Substitutions in a minibinder against a Pontibacter curlin associated repeat-containing protein

The target is a curlin associated repeat-containing protein from Pontibacter, possibly a single domain of it.

Target sequence: MKKNLFFAAAFMLMAGGAMAQSNNSNVMQSGTNHSANIAQAGSMNDSYVEQSNDNNSATVDQDGDNNTSSVYQIMDAFDNTTTATQTGDDNSAMQQQGADAVGNRADIVQDGDGNSAEQYQTFSSYENAASIDQTGEGNSALQAQSFTSAYNSATITQVGEINDAEQEQTNISLGNTATISQDGYWNWGYQYQNNISALNTATITQVGDVNDAYQYQEDLSGFNTATIMQEGDYNYANQDQSFLSGDNMASISQTGNGNIGYQTQSLGGDLSATLTQTGNDNYSSQTQSGLSHTSTVTQSGGMNSAVVQQGN

Starting binder sequence: MTEKEKEQAELVKQLQDKAQELVDVFKDFLDDLKEKAINKNIAESVEQSEDAVDKAKDEVKEVLGN

The two are predicted to dock like this:
């Protein structure tokens, strides 16, 4: 019995060529003082590491089948670090540090099947940290820290299936913190700290299915806090702290299904918007401008509607 | 000058002061990058960013002044 299975497997390898179990690694190093460590277990795993300039470090650990990892630390890349750990099948990891990337760290952990992670610390990226941790199937994550991006932190944690997360800290993004945590099915979380954004904090937590969250801290935006917590299904939350937004606080908490929340804070400072929705199909919109306004909306039950406008 | 005109002028000034406070924070970060940058392209990016921050301040002042 065991010998018959062995001969069948050997025949397939001899006859098929392209069906043969093989891992592939390609490491291209130029410049000075680079480190690349690749470990591959299983079959049909593919790893590519390209390092140039000085002092870049890459670690790739693949354990399973048909996992792909690509690392680019090139085009004026100095003192950058990547790690990628893939356990399971059909996971894809892409890490790019360059052009003009100095002192950055990018980490990917994928445990499951068909997960996709991309990290870009490119075009003037300095001392940024990017971390993606995916457990489950078909999750997708993207982090971009580019175009004068410095001292930023971006963290994505996905548990479950077909969750989608994106964090952008680009076009003059300085000292910002972005955190997404998703646990469930088909949740969408997006954080944008772009276009002159500094010392902002953005947090999304989604537990359940088909929840949708957006946070914007852009266009002369600083010292703002944006928090979204969704527990349940089909909730929608949008927070916008842009176009002169300083020292503002926006908080949305949704428990239940189909709740919709909007908070907009612009041309202002020291603003506070808090929304708590418990139940189903509640709608709220809070719009603030100017200085030192506070809005608190609490909805329980269903199909309630609140619109608050503060300004001048 | 009416009381309403005084209140509006004070609000505009306070918002302009807030914008200046943010600009100062951005320029402090950019100065730190300039001091630590040994990469020519990053240093050029810092200089362009300082110009962009000043331009954004001017745009805010224009909106508040109209």
């Amino acid at each position: 019995m065991k010998k018959n299975l062995f001969f069948a497997a050997a025949f397939m390898l001899m006859a098929g060529g392209a069906m043969a179990q093989s891992n592939n690694s390609n490491v291209m190093q130029s410049g000075t003082n680079h480190s690349a460590n690749i470990a591959q277990a299983g079959s049909m795993n593919d790893s590519y590491v390209e390092q140039s300039n000085d002092n870049n470090s890459a670690t790739v650990d693949q354990d399973g089948d048909n996992n792909t990892s690509s690392v680019y630390q090139i085009m004026d890349a100095f003192d950058n670090t990547t790690t990628a750990t893939q356990t399971g099948d059909d996971n894809s990891a892409m890490q790019q540090q360059g052009a003009d990337a100095v002192g950055n760290r990018a980490d990917i952990v994928q445990d499951g099947d068909g997960n996709s992670a991309e990290q870009y610390q490119t075009f003037s990226s300095y001392e940024n940290a990017a971390s993606i941790d995916q457990t489950g199937e078909g999750n997708s994550a993207l982090q971009a820290q580019s175009f004068t991006s410095a001292y930023n932190s971006a963290t994505i944690t996905q548990v479950g299936e077909i969750n989608d997360a994106e964090q952008e800290q680009t076009n003059i993004s300085l000292g910002n913190t972005a955190t997404i945590s998703q646990d469930g099915y088909w949740n969408w979380g997006y954080q944008y700290q772009n276009n002159i954004s500094a010392l902002n904090t953005a947090t999304i937590t989604q537990v359940g299915d088909v929840n949708d969250a957006y946070q914007y801290q852009e266009d002369l935006s600083g010292f703002n806090t944006a928090t979204i917590m969704q527990e349940g299904d089909y909730n929608y939350a949008n927070q916008d702290q842009s176009f002169l937004s300083g020292d503002n606080m926006a908080s949305i908490s949704q428990t239940g299904n189909g709740n919709i929340g909007y908070q907009t804070q612009s041309l202002g400072g020291d603003l506070s918007a808090t929304l708590t929705q418990t139940g189903n199909d509640n709608y709220s919109s809070q719009t603030q401008s100017g200085l030192s306004h506070t809005s608190t909306v609490t909805q329980s039950g269903g199909m309630n509607s609140a619109v608050v406008q503060q300004g001048n | 000058m009416t009381e309403k005109e005084k209140e509006q002028a004070e609000l505009v000034k306070q918002l302009q002061d807030k914008a200046q406070e943010l600009v100062d924070v951005f320029k402090d970060f950019l100065d730190d990058l300039k001091e630590k940058a040994i990469n020519k392209n990053i240093a050029e990016s810092v200089e362009q960013s300082e110009d962009a921050v000043d331009k954004a301040k001017d745009e805010v002042k224009e909106v508040l002044g109209n």

Every structure and binding outcome described here is a computational prediction, not a measurement.

Introduced into the starting binder, L15->S with F26->S is a predicted setback for binding. In the first helix, L15 rests against the target's G268, G290 and L291, while F26 covers target I196, S197, A198 and L220. The serines only graze these patches. Small polar side chains probably leave this nonpolar surface poorly covered, though either substitution could be responsible.

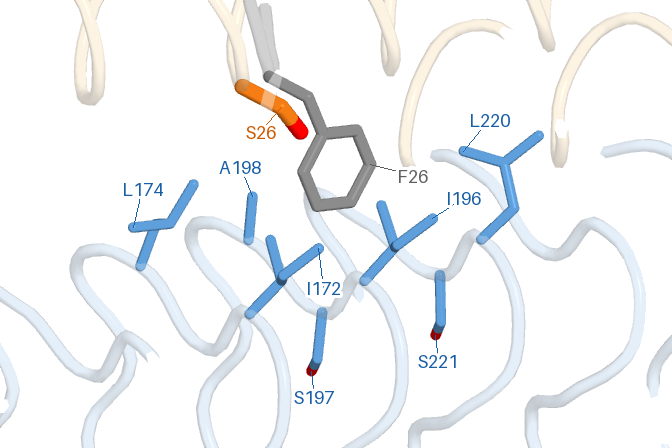
F26->S beside target I196, A198 and L220, with the old side chain in gray, the new one in orange and target residues in blue. Throughout, dashed lines are the polar contacts of just the one model drawn; the description keeps to bonds found in a majority of the models.

Swapped into the starting binder, F26->V with D32->E boosts predicted binding. Valine gives up the ring's wider reach but stays nonpolar, settling against target L174 and I196. Farther along the same helix, E32 keeps the hydrogen bond that aspartate made to target Y151. Both substitutions are carried forward, and this design becomes the current lead.

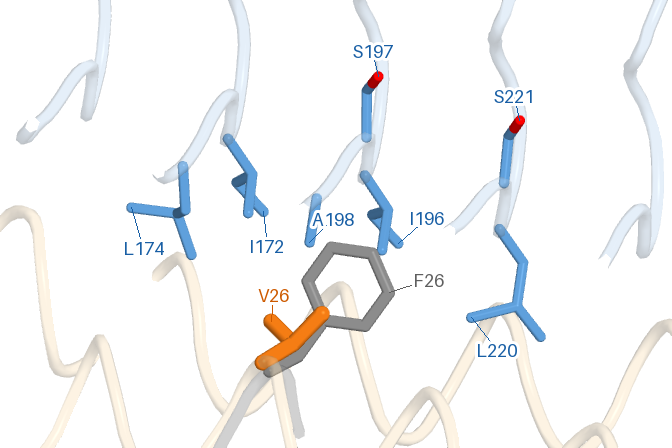
F26->V near target L174, I196, A198 and L220.

The model suggests that A19->M with I42->N leaves affinity about where it was. Methionine keeps alanine's contact with target L244 and also reaches L220. In the second helix, N42 trades contact with target D100 for a hydrogen bond to Y126. Meanwhile, binder L22 loses target F223 and binder V63 loses target L267, so gains and losses may cancel. Neither substitution is kept.

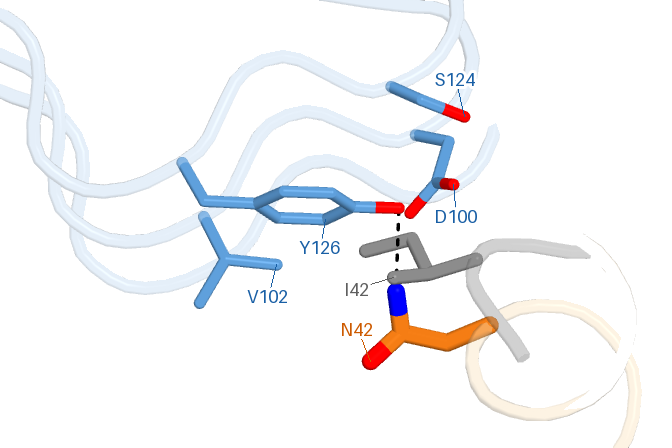
I42->N among target D100, V102, S124 and Y126.

The likely effect of F29->Y with L33->E is that binding gets much weaker. In the current lead, F29 lies against target Y151, L174 and L199, and L33 against target Y126. The new design cannot be placed reliably on the target, so its contacts are unknown. Burying a hydroxyl and a charge on this largely nonpolar surface is plausibly costly.

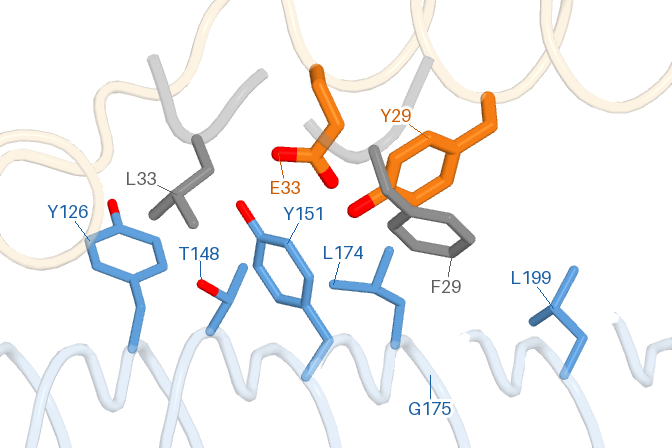
F29->Y and L33->E, laid onto the earlier design's pose, near target Y126, Y151, L174 and L199.

Carrying L64->Y, the binder is predicted to bind less well than the current lead. Near the end of the second helix, leucine only brushes target L267, whereas tyrosine makes fuller contact with it. The contacts do not explain the loss, and L64 stays.

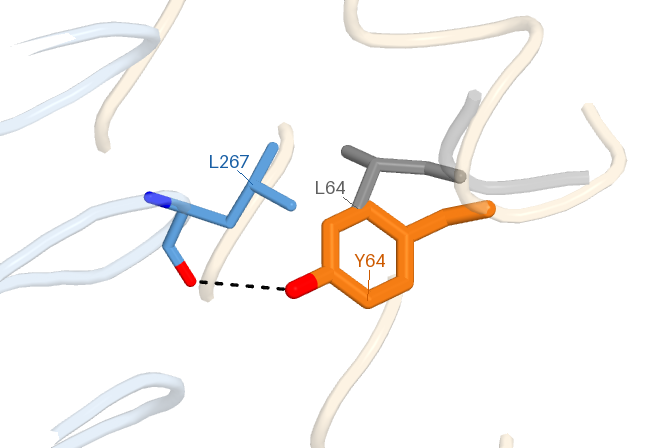
L64->Y beside target L267.

Introduced into the current lead, E32->R with V63->M is a setback for modelled binding. Arginine loses the hydrogen bond to target Y151 and finds no lasting partner. V63 sits against target F243 and L267, but methionine only skims L267. A compact, branched side chain may suit that spot better, although the two effects cannot be separated.

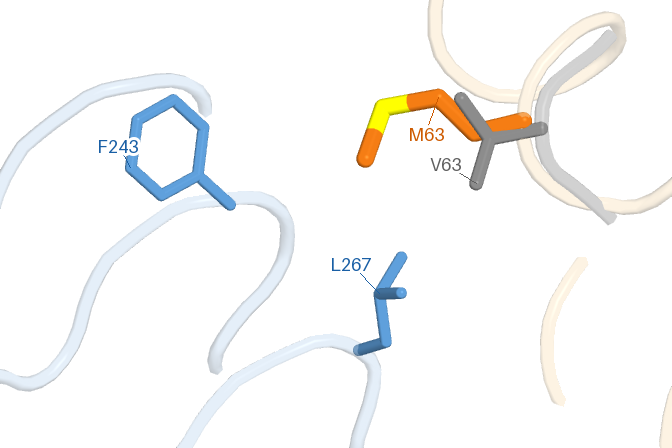
V63->M near target F243 and L267.

Swapped into the current lead, N39->F severely impairs predicted binding. N39, in the loop between the helices, touches target D76, while phenylalanine holds no stable contact. Binder V26 and L30 also lose target I196 and L174, respectively. A small polar residue probably suits the acidic neighbor and the turn better than an aromatic ring does.

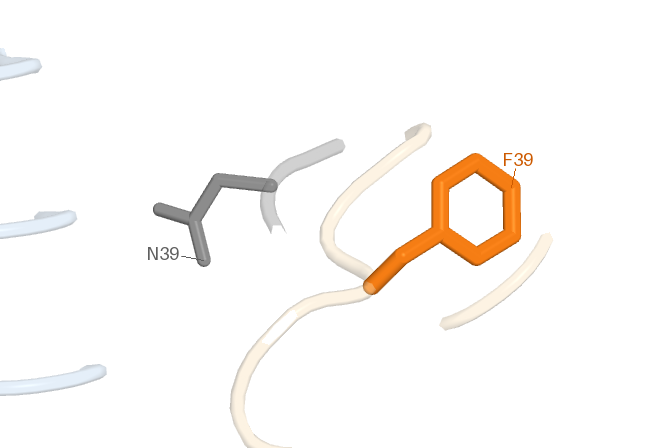
N39->F, with the old binder laid onto the new pose and no target residue close enough to be drawn.

The model suggests that V26->F leaves affinity lower than before. The restored ring adds target I172, S197, A198 and L220 to valine's partners, but binder E32 loses its hydrogen bond to target Y151. This reversal isolates position 26 and favors valine despite its smaller footprint. Perhaps the bulky ring changes how the rest of the helix sits.

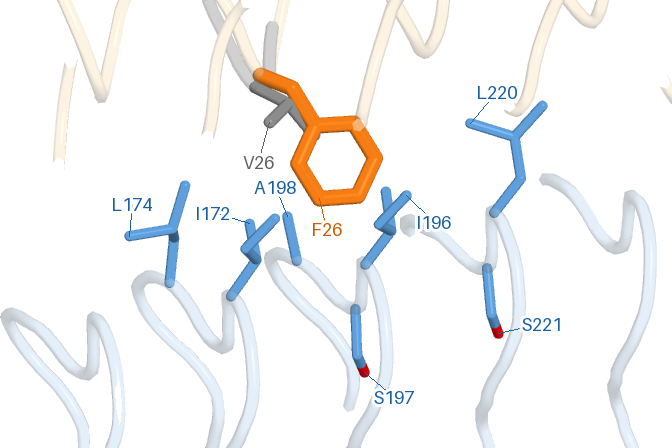
V26->F among target I172, L174, I196, A198 and L220.

The likely effect of V26->I with F29->L is that binding gets neither stronger nor weaker. I26 meets target A198 instead of L174 and I196, while L29 keeps target L174 and L199 but lets go of Y151. Together, these aliphatic side chains appear to be tolerated, but the current lead stays as it is.

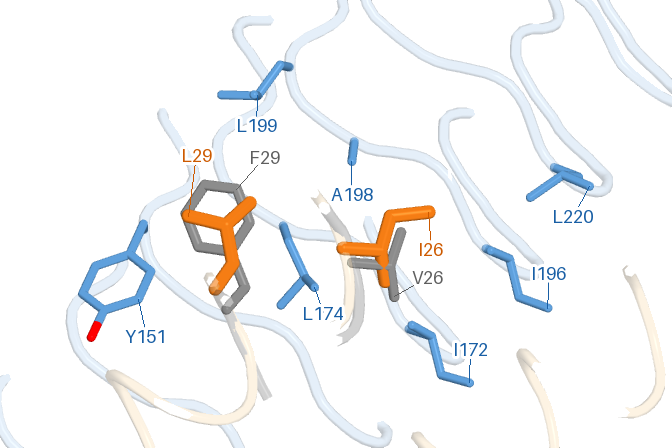
V26->I and F29->L near target Y151, L174, I196, A198 and L199.

Carrying K18->P and V53->E, the binder is greatly impaired in predicted binding. K18 forms salt bridges with target D247 and D270, and V53, in the second helix, leans on target I196. Neither replacement holds a contact, and the binder shifts position. Proline removes the positive charge and may distort the first helix, while glutamate is a poor match for a hydrophobic partner. Either could be the main cause.

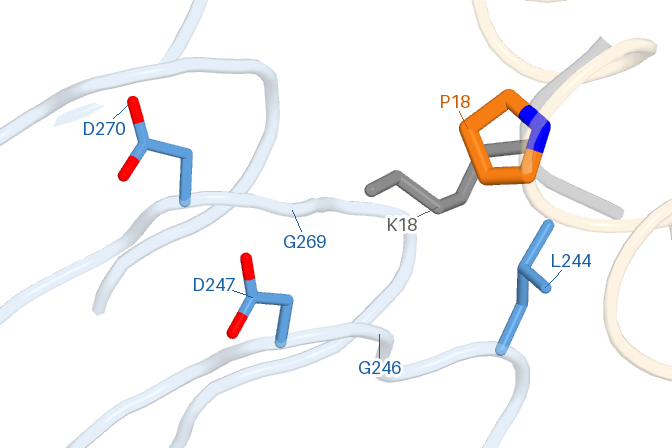
K18->P near target D247 and D270.

Introduced alone, L15->W is a predicted setback for binding. Tryptophan keeps leucine's contact with target L291 but moves from G268 to G290. The large, rigid ring may fit these glycine-rich loops less closely than leucine does.

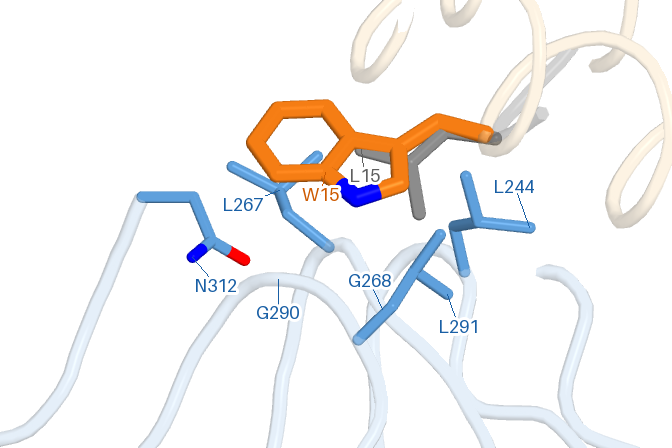
L15->W among target G268, G290 and L291.

Swapped into the current lead, A19->Y impairs computed binding. Like methionine earlier, tyrosine reaches target L220 as well as L244, and again binder L22 and V63 lose target F223 and L267. This time binder V60 also loses target L244. Extra bulk here seems to gain local contact at the expense of other positions.

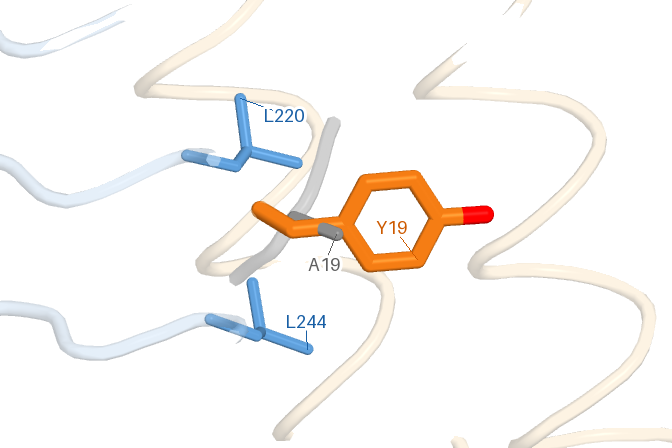
A19->Y beside target L220 and L244.

The model suggests that L33->I with K40->E leaves affinity higher than before. Isoleucine keeps target Y126 and adds A150. Nearby, binder A37 meets target Y126 and binder N41 gains a hydrogen bond to target D76, although binder E32 loses its bond to target Y151. Position 40, at the start of the second helix, has no persistent target contact with either residue. Closer packing around I33 is a plausible explanation, but an indirect effect of E40 is possible. Both substitutions join the current lead.

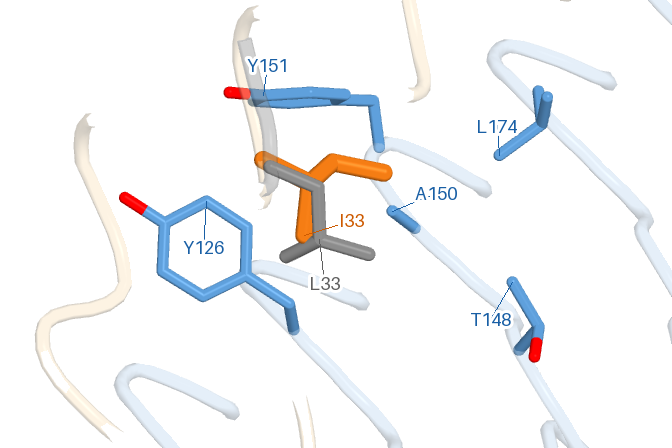
L33->I near target Y126, A150 and Y151.

The likely effect of L15->V with F29->Y is that binding gets weaker. Leucine spans target L267, G268 and L291, whereas the shorter valine reaches only L291. Tyrosine retains phenylalanine's partners, target Y151, L174 and L199, so it can be accommodated here. The lost reach at position 15 may matter, but a cost from the hydroxyl is not excluded.

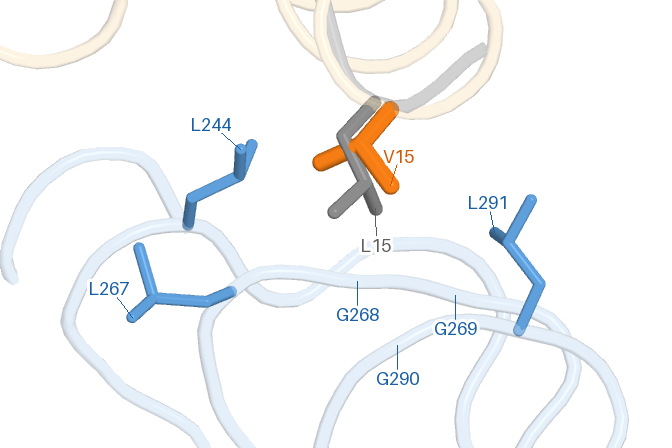
L15->V near target L267, G268 and L291.

Carrying F29->I, the binder is improved in predicted binding over the current lead. Isoleucine touches the same target residues, Y151, L174 and L199. Binder I33 now also reaches target Y151 and binder N39 forms a hydrogen bond to target D76, while binder S45 loses its bonds to target S124 and T148. The smaller, branched side chain may let this end of the helix settle more snugly. The substitution is carried forward.

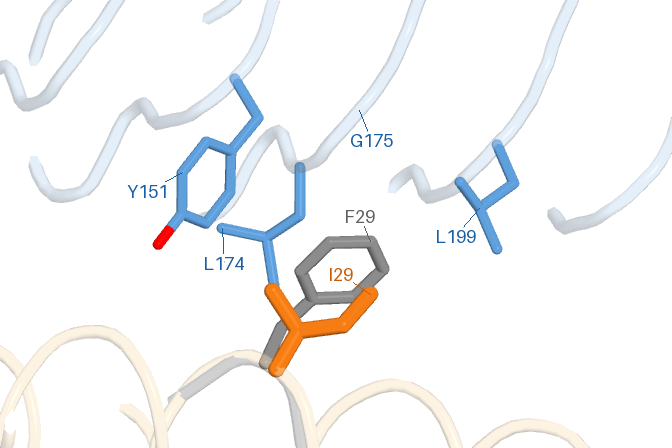
F29->I among target Y151, L174 and L199.

Introduced into the current lead, L22->H with K36->V is a major setback for predicted binding. L22 nestles against target L220, G222 and F223, and histidine keeps only G222. V36 makes firmer contact with target Y126 than lysine did, but binder A37 loses that partner and binder N39 loses its hydrogen bond to target D76. A polar ring in leucine's hydrophobic site is a likely cause, though it is not tested alone.

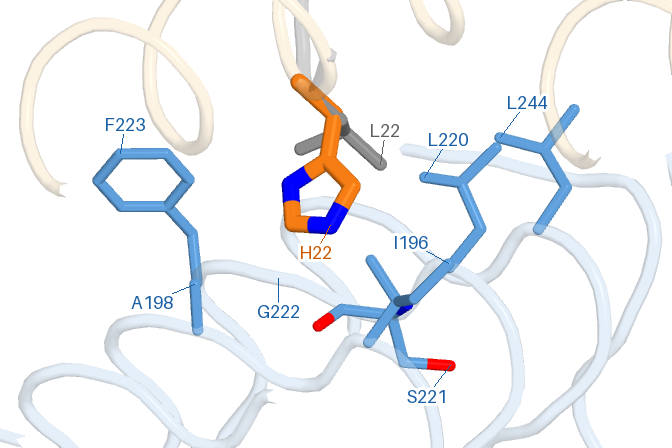
L22->H near target L220, G222 and F223.

The best design overall carries F26->V, F29->I, D32->E, L33->I and K40->E. It is predicted to bind far better than the starting binder, with a confidently modelled interface.

Best binder sequence: MTEKEKEQAELVKQLQDKAQELVDVVKDILDEIKEKAINENIAESVEQSEDAVDKAKDEVKEVLGN

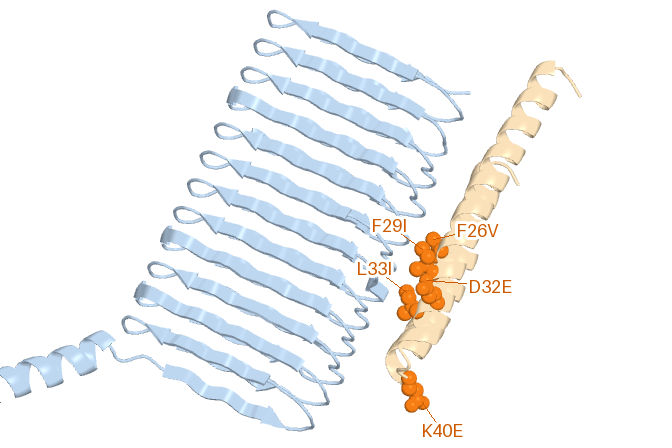
The whole final complex, with the target in pale blue, the binder in pale orange and side chains that differ from the start as orange spheres.

Against this target, the predictions favor a stripe of modest, nonpolar side chains along the binder's first helix. L15 covers target G268 and L291, A19 sits by L244, and L22 meets L220 and F223. Branched V26, I29 and I33 follow the target surface from I196 through L174 and Y151 to Y126. Valine at 26 and isoleucine at 29 each outperform phenylalanine in a direct comparison. On the second helix, V53 covers target I196, while V60 and V63 meet F243.

The favored designs also keep polar partners for the target's aspartates: binder K18 for D247 and D270, and binder N39 and N41 for D76 and D100. The predictions argue against aromatic rings at binder positions 15, 19, 26, 39 and 64, even where they add contact. With less certainty, since these substitutions come in pairs, they also disfavor proline in the first helix and polar or charged side chains in the hydrophobic stripe.